Changing a minibinder against a halobacterial output domain

The binder covered a surface of loops and helices on a Halobacterial output domain-containing protein from Halobacteriales. Acidic side chains lay there among prolines, threonines and a few other exposed groups. All structures and binding outcomes here came from computation, and none was measured.

Target sequence: MNGELVVEYDEEFDRHVVEFDADDDRSTSEVVVYAVSEVSGEEPTTLRPLGTVIDPDALDTIFDRCPDDDRGDAHISFEYEGYEVTVFSHGRLTITESRT

Starting binder, 80 residues: SDEEKMERLDELEEKLEELLEKAEKLEESEDVELWKENIKENLRWVREHKRAIEEGNPPSEPKLNFVANLVELLEEKINS

The predicted pose of the binder on its target:
């Protein structure tokens, strides 16, 4: 299951992109961890626990935080494992290398 | 149901406590330290959510499944 995420590289913007459905049977936290695992080549067990970086419950509520004046472009950005990770309310995840 | 989720959390807590004890006996390495950090964080999550169920706030099924899968991966690493 963890190897079935489709992680695409967007050369125009120099970033990795993952599309996932809001109806996906995986939590957003799981998608983030496995996407970073794929990009970094590290197993999930050797990544830092996501909960030490960002509240996983807060991450999952982004899909419920679609204000009536919002056109569905709400997002959360954070640094995780040396990457800038952005999660969009429409089920898009981007991963960009941070400078090391 | 809340009862089924509580049973899963109890089982996960017991497994995580066992894995932490095993990991503490392993020769130190960067991987082992990360496994221990993951175990400790998931233990805190599990204990918090056992209390949350009693308050009417059970964890979602997808989150519970994610934690369970991660515990299984940790078990495979620690027992290998």
């Amino acid at each position: 299951m963890n190897g079935e995420l489709v992680v695409e590289y967007d050369e125009e913007f120099d970033r990795h992109v993952v599309e996932f459905d809001a109806d996906d049977d995986r939590s957003t936290s799981e998608v983030v961890v496995y996407a970073v695992s794929e990009v970094s080549g590290e197993e999930p067990t050797t990544l830092r626990p996501l909960g030490t970086v960002i509240d996983p419950d807060a991450l999952d509520t982004i899909f419920d935080r679609c204000p009536d004046d919002d056109r569905g472009d709400a997002h959360i950005s954070f640094e995780y494992e040396g990457y800038e990770v952005t999660v969009f309310s429409h089920g898009r995840l981007t991963i960009t290398e941070s400078r090391t | 149901s809340d009862e089924e989720k509580m049973e899963r959390l109890d089982e996960l807590e017991e497994k995580l406590e066992e894995l932490l004890e095993k990991a503490e006996k392993l020769e130190e390495s960067e991987d082992v330290e990360l496994w221990k950090e993951n175990i400790k964080e998931n233990l805190r999550w599990v204990r918090e959510h056992k209390r949350a169920i009693e308050e009417g706030n059970p964890p979602s099924e997808p989150k519970l499944n994610f934690v369970a899968n991660l515990v299984e991966l940790l078990e495979e690493k620690i027992n290998s």

The binder's second and third helices met the target's loop from Glu43 to Pro49, its stretch from Ser27 to Tyr34, and its patch around Pro56, Asp57 and Asp60. Every change was made in the binder, and each mutant was built on and compared with the incumbent, the best design so far.

The first mutant changed Glu41 to Pro and Lys77 to Glu. Glu41 had rested on target Pro49 and Gly51, and Lys77 had formed a salt bridge with target Glu43. Of the two designs, the incumbent was by far the better predicted binder. The mutant could not be placed reliably. Proline may have disrupted the second helix, and Glu77 may have turned attraction into repulsion.

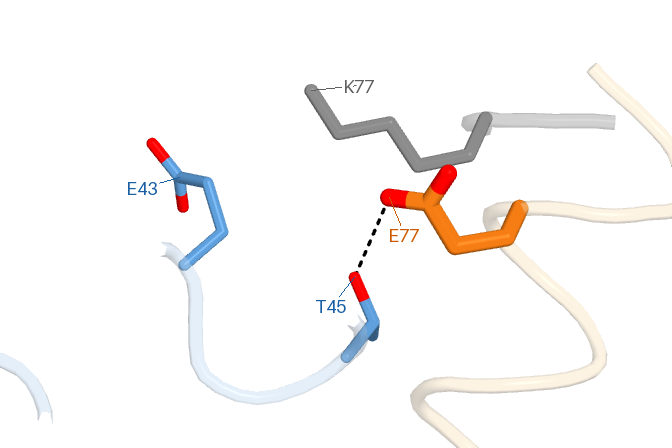
Lys77 to Glu is shown near target Glu43 and Thr45, with the old side chain gray, the new one orange and target residues blue. Here and below, any dashes link polar atoms that lie close in one sampled model; the text goes by what most predictions agree on, which may be fewer bonds.

Next came Glu37 to Lys, Lys63 to Arg and Leu70 to Phe. On the target, Glu37 had paired with Arg48 and touched Pro49, Lys63 had bonded to Asp57, Asp60 and the Pro56 backbone, and Leu70 had touched Pro44. The modelled complex appeared about as stable as the incumbent's, which was retained. Lys37 lost the Arg48 bridge, Arg63 kept both aspartate bridges, and Phe70 added target Thr45. The lost bridge was either dispensable or offset.

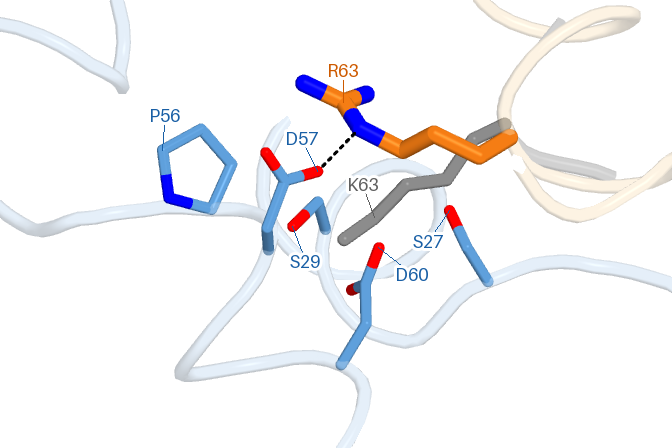
Lys63 to Arg is shown near target Pro56, Asp57 and Asp60.

Another mutant combined Leu34 to Phe, Phe66 to Tyr and Leu73 to Ile. Leu34 had lain against target Thr46 and Arg48, Phe66 against Ser29, Glu30 and Val33, and Leu73 against Pro44. The predicted interaction suffered badly, leaving no dependable arrangement. These similar-looking replacements may together have spoiled a close fit.

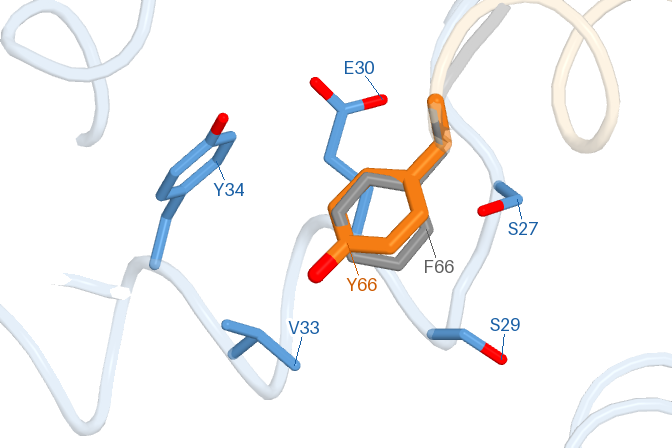
Phe66 to Tyr is laid onto the earlier design's pose near target Ser29, Glu30 and Val33.

His49 to Tyr, Leu73 to Lys and Lys77 to Leu followed. His49 had grazed target Asp57, Leu73 had covered target Pro44, and Lys77 had paired with target Glu43. The prediction classed this mutant as strongly affinity-reducing. Its placement was uncertain, but exchanging leucine and lysine plausibly put a charge against the proline ring while leaving the acid without its partner.

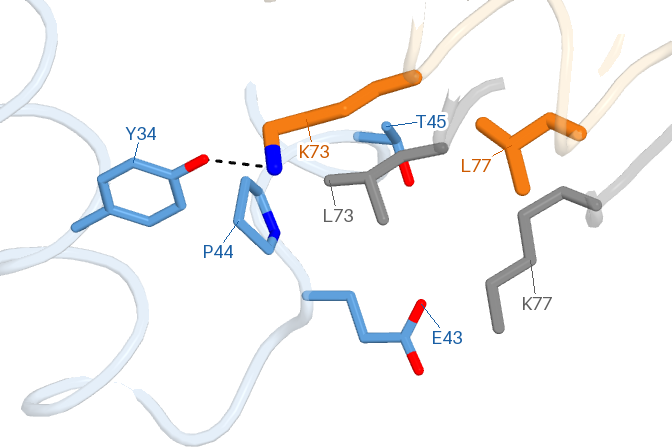
Leu73 to Lys and Lys77 to Leu are shown near target Glu43, Pro44 and Thr45.

The second helix then received Glu37 to Arg, Asn38 to Glu and Glu41 to Gln. All three had touched target Pro49, with Glu37 also bridging to Arg48 and Asn38 hydrogen-bonding to the Thr45 and Leu47 backbone. The incumbent was predicted to bind much better, and no convincing complex emerged. Asparagine can both donate and accept hydrogen bonds, whereas charged glutamate only accepts them, so the backbone pairing may have failed.

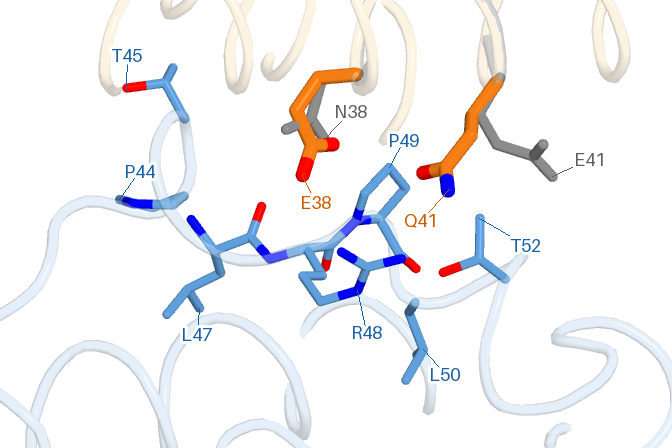
Asn38 to Glu and Glu41 to Gln are laid onto the earlier design's pose near target Thr45, Leu47 and Pro49.

Leu34 to Met, Glu41 to Thr and Pro62 to Arg altered residues that had touched, respectively, target Thr46 and Arg48, Pro49 and Gly51, and Ser27. The computed complex appeared far less stable than the incumbent's. With no trustworthy structure the cause stayed open, although threonine suits helices poorly and arginine is much bulkier than proline.

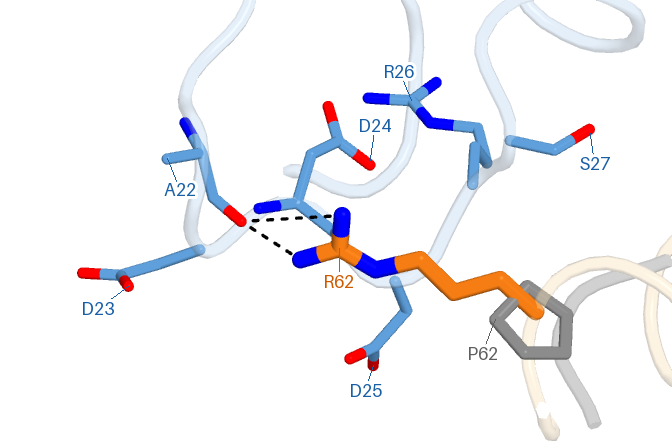
Pro62 to Arg is shown near target Asp25, Arg26 and Ser27.

Glu41 to Trp was paired with Asn69 to Arg. Glu41 had lain over target Pro49 and Gly51, while Asn69 had only brushed target Glu30. The predicted interaction benefited, and this mutant became the incumbent. Trp41 kept both contacts and reached target Pro56, while Arg69 lightly touched target Glu30 and Tyr34. A broad ring probably suited the proline and glycine surface, though neither change was tested alone.

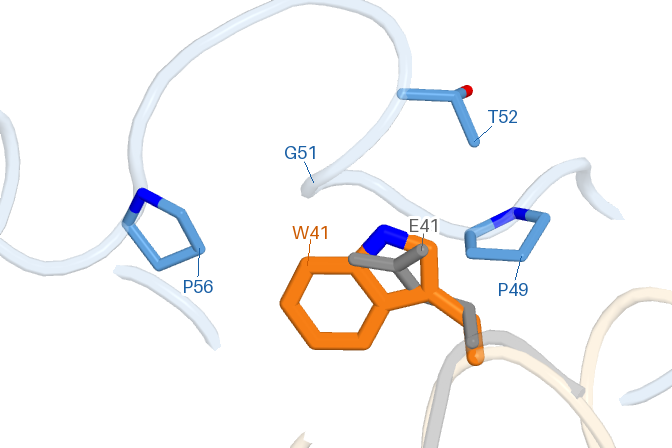
Glu41 to Trp is shown near target Pro49, Gly51 and Pro56.

The next mutant carried Asp31 to Ser, Leu34 to Met and Glu37 to Ser. On the target, Asp31 had touched Thr46, Leu34 had touched Thr46 and Arg48, and Glu37 had engaged Arg48 and Pro49. It was classed as affinity-neutral in the prediction and was not kept. Ser31 made weaker contact, Met34 preserved both of leucine's contacts, and Ser37 kept only Pro49. Again the Arg48 bridge seemed dispensable.

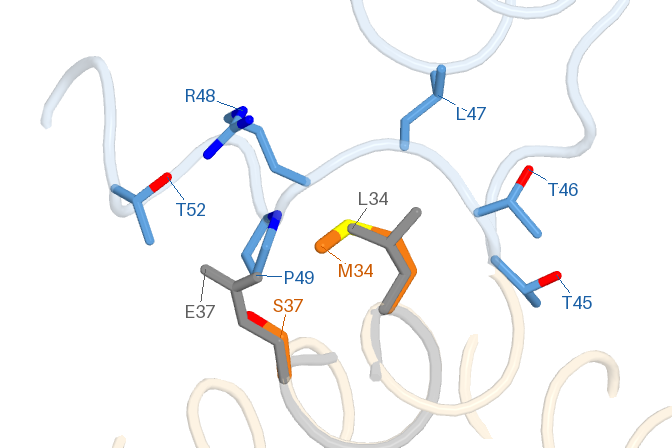
Leu34 to Met and Glu37 to Ser are shown near target Thr46, Arg48 and Pro49.

Glu37 to Asp and Leu74 to Gly shortened the partners of target Arg48 and Pro49, and of target Thr45, respectively. The incumbent was the better predicted binder. Asp37 lost the bridge, and both new residues scarcely reached the target. Binder Asn38 lost its bond to the Thr45 backbone, and binder Asp31 approached the like-charged target Glu42. Since serine had been tolerated at 37, glycine's lost bulk and helix stability were the likelier cause.

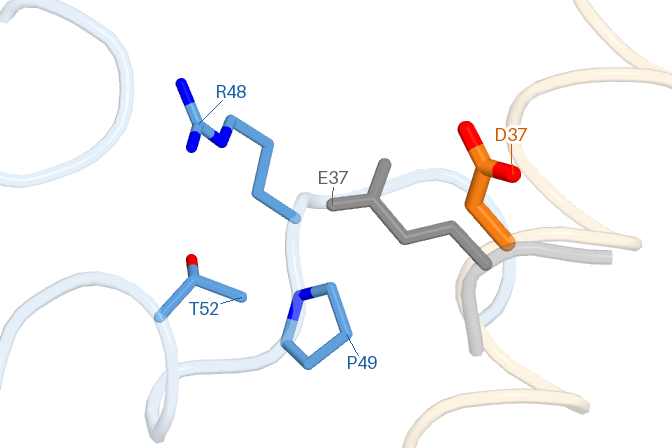
Glu37 to Asp is shown near target Arg48, Pro49 and Thr52.

Leu34 to Gly came with Pro62 to Asp. Leu34 had covered target Thr46 and Arg48, and Pro62 now lay against target Arg26 and Ser27. The modelled complex appeared much less stable than the incumbent's. Gly34 only skimmed target Thr45 and Thr46, and Asp62 kept only Ser27. Lost packing at both ends of the site probably contributed.

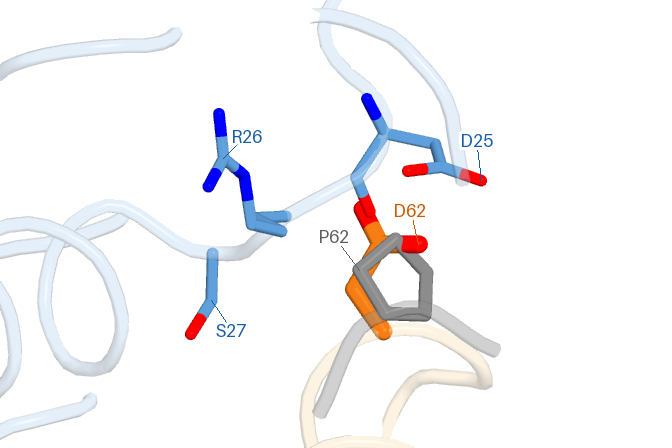
Pro62 to Asp is shown near target Asp25, Arg26 and Ser27.

Leu70 to Gln, Leu74 to Ala and Lys77 to Met replaced the partners of target Pro44, Thr45 and Glu43, in that order. The predicted interaction suffered greatly, and the binder had no reliable position. The third helix had given up two nonpolar side chains and a charge, which may have loosened its hold on the loop.

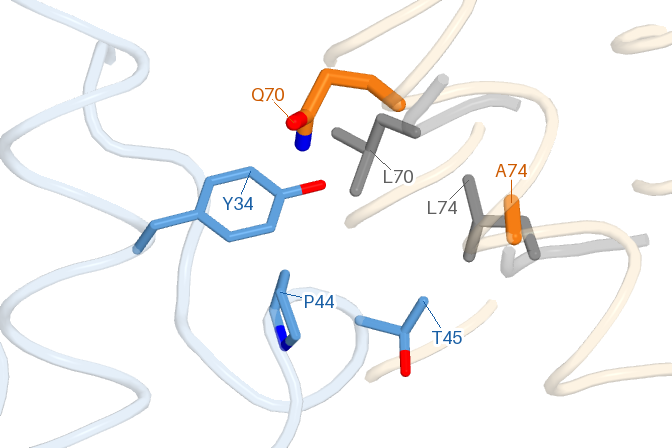
Leu70 to Gln and Leu74 to Ala are laid onto the earlier design's pose near target Pro44 and Thr45.

Glu37 to Trp and Pro62 to Leu followed, at the contacts with target Arg48 and Pro49 and with target Arg26 and Ser27. The computed classification was affinity-neutral, so the incumbent stayed. Trp37 lay against target Arg48, Pro49 and Thr52, and Leu62 against target Asp25 and Ser27. New packing may simply have balanced what was lost.

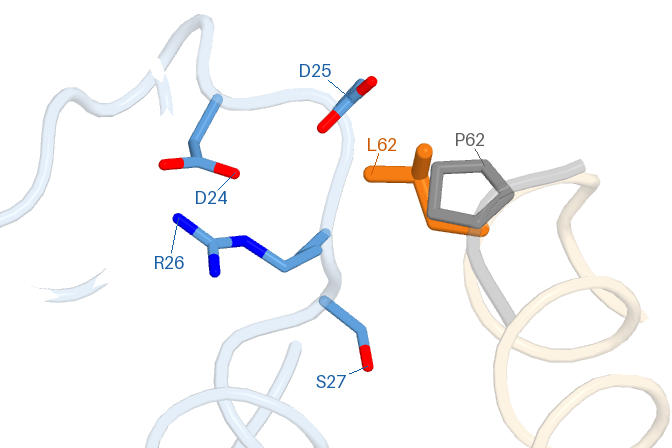
Pro62 to Leu is shown near target Asp25, Arg26 and Ser27.

Another mutant joined Leu34 to Ile, Asn38 to Asp and Arg69 to Tyr. On the target, Leu34 had touched Thr46 and Arg48, Asn38 had bonded to the loop backbone, and Arg69 had grazed Glu30 and Tyr34. The incumbent was predicted to bind far better. No credible complex formed in the model. As with Glu38, losing the amide's hydrogen-bond donor was a possible cause, but not an isolated one.

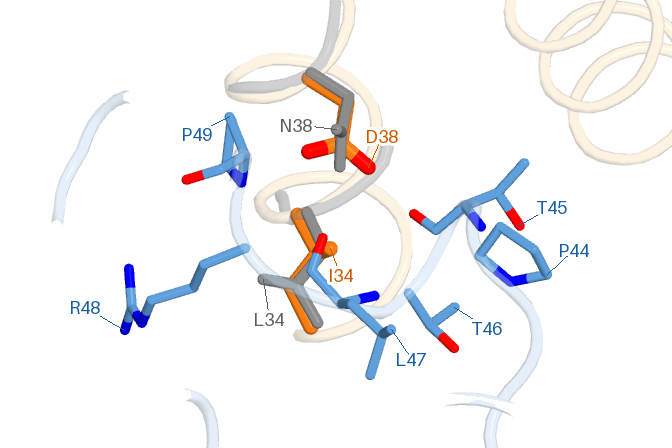
Asn38 to Asp and Leu34 to Ile are laid onto the earlier design's pose near target Thr45, Thr46, Leu47 and Arg48.

Lys63 to Arg, Phe66 to Gln and Arg69 to Glu came next. Lys63 had bridged target Asp57 and Asp60, Phe66 had covered target Ser29, Glu30, Val33 and Tyr34, and Arg69 had skimmed target Glu30 and Tyr34. The predicted complex appeared less stable than the incumbent's. Arg63 kept the bridges. Gln66 hydrogen-bonded to target Ser27 and Ser29 but left Val33 and Tyr34, and Glu69 sat near Glu30. Lost aromatic packing and repulsion probably outweighed the new bonds.

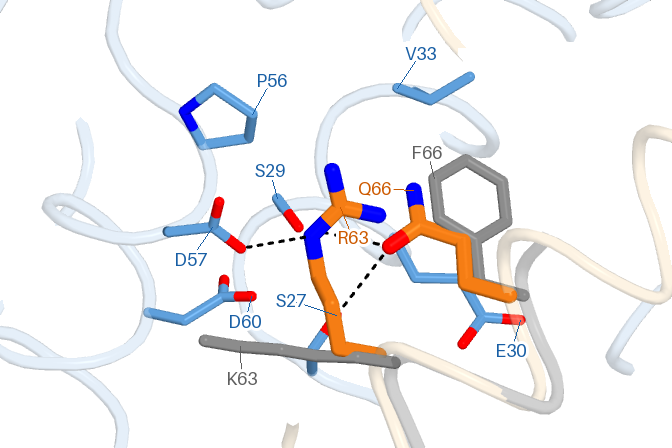
Phe66 to Gln and Lys63 to Arg are shown near target Ser29, Glu30, Val33, Asp57 and Asp60.

Pro62 to Leu was then combined with Arg69 to Tyr. Pro62 had touched target Arg26 and Ser27, and Arg69 had brushed target Glu30 and Tyr34. The modelled interaction suffered severely. Leu62 touched only target Asp25, Tyr69 rested on Tyr34, and binder Phe66 lost target Ser29. Leu62 had been tolerated alongside Trp37, which cast suspicion on Tyr69 or on this pairing.

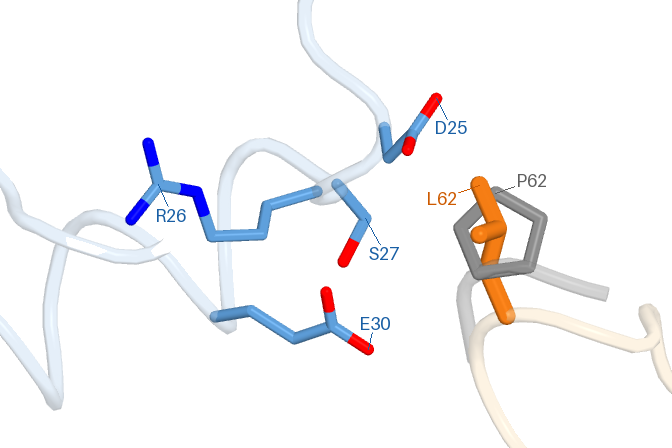
Pro62 to Leu is shown near target Asp25, Arg26, Ser27 and Glu30.

The following mutant carried Glu4 to Tyr, Lys63 to Gln and Leu70 to Met. Glu4 had made no lasting target contact, Lys63 had bridged target Asp57 and Asp60, and Leu70 had touched target Pro44. It was predicted to be affinity-enhancing and became the incumbent. Gln63 hydrogen-bonded to both aspartates, Met70 added target Thr45, and Tyr4 made no steady contact. Binder Arg69 now formed a salt bridge with target Glu30. Phe70 had also reached Thr45 without a net gain, so that contact alone did not explain the result.

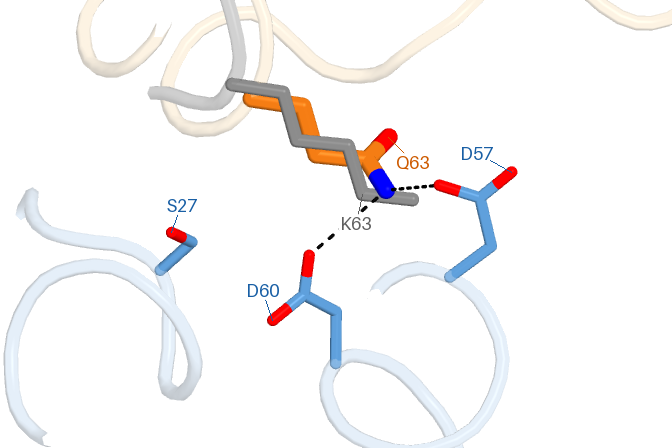
Lys63 to Gln is shown near target Ser27, Asp57 and Asp60.

Leu34 to Gly and Glu37 to Tyr changed two neighbours of target Arg48, which had also touched target Thr46 and Pro49, respectively. Of the two designs, the incumbent was the better predicted binder. Tyr37 met target Arg48, Pro49 and Thr52, but Gly34 hardly reached the loop. Binder Asn38 lost its bond to target Leu47, and binder Trp41 lost target Pro56. Removing leucine probably unsettled the helix's seating.

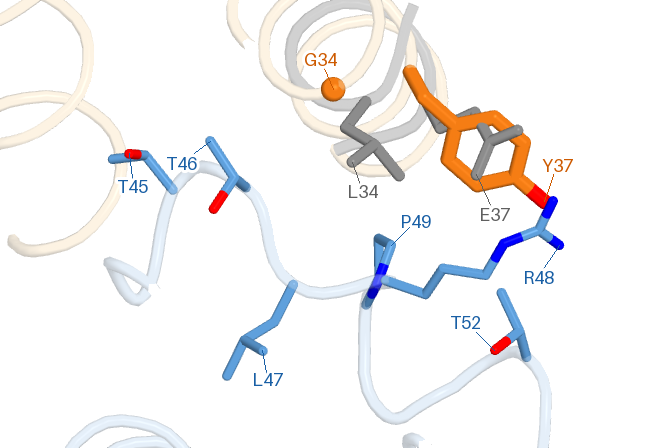
Glu37 to Tyr and Leu34 to Gly are shown near target Thr46, Arg48, Pro49 and Thr52.

Glu7 to Lys, Trp41 to Glu and Arg69 to Asp were tried together. Glu7 had lacked a steady target partner, Trp41 had spanned target Pro49, Gly51 and Pro56, and Arg69 had paired with target Glu30. The computed complex appeared far less stable than the incumbent's, and its geometry was uncertain. Losing the ring while putting an acid near Glu30 plausibly weakened two regions at once.

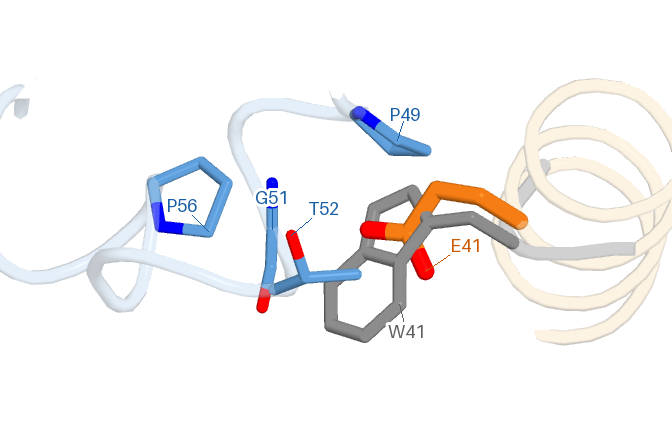
Trp41 to Glu is shown near target Pro49, Gly51 and Pro56.

Gln63 to Met, Phe66 to Tyr and Arg69 to Asp altered the hydrogen bonds to target Asp57 and Asp60, the cover over target Ser29, Glu30 and Val33, and the bridge to Glu30. The predicted interaction suffered. Met63 touched target Pro56 and Asp60 without hydrogen bonds, Tyr66 lost Val33, and Asp69 faced Glu30's like charge. Any of these could have contributed.

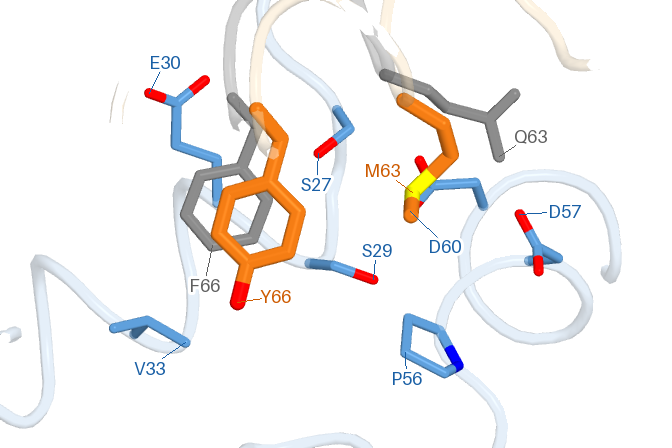
Phe66 to Tyr and Gln63 to Met are shown near target Glu30, Val33, Asp57 and Asp60.

The best design overall therefore carried Tyr4, Trp41, Gln63, Arg69 and Met70. It was predicted to bind far better than the start, through a confidently modelled interface in which binder Trp45 and His49 also hydrogen-bonded to target Asp57.

Final binder: SDEYKMERLDELEEKLEELLEKAEKLEESEDVELWKENIKWNLRWVREHKRAIEEGNPPSEPQLNFVARMVELLEEKINS

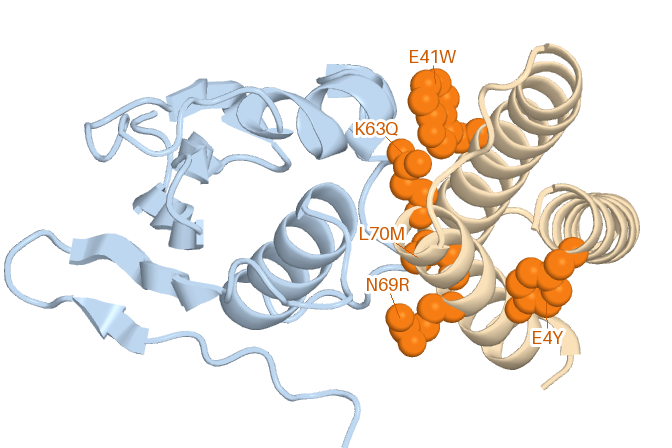
The whole final complex is shown with the target pale blue, the binder pale orange and side chains that differ from the start as orange spheres.

The predictions favored a binder that held the target's Glu43 to Pro49 loop with both helices. That meant leucine or methionine at binder position 34, asparagine at 38 for the backbone, nonpolar side chains at 70, 73 and 74 over target Pro44 and Thr45, and lysine at 77 beside target Glu43. Elsewhere they favored Trp41 across the target's prolines, Pro62 against its Ser27 loop, Phe66 over its Val33, Arg69 beside its Glu30, and a hydrogen-bond donor such as Gln63 for its Asp57 and Asp60. Position 37 tolerated varied side chains. Although changes were always tested in groups, the predictions argued against glycine at 34 or 74, acids at 38, 69 or 77, tyrosine at 66 or 69, and polar replacements over target Pro44.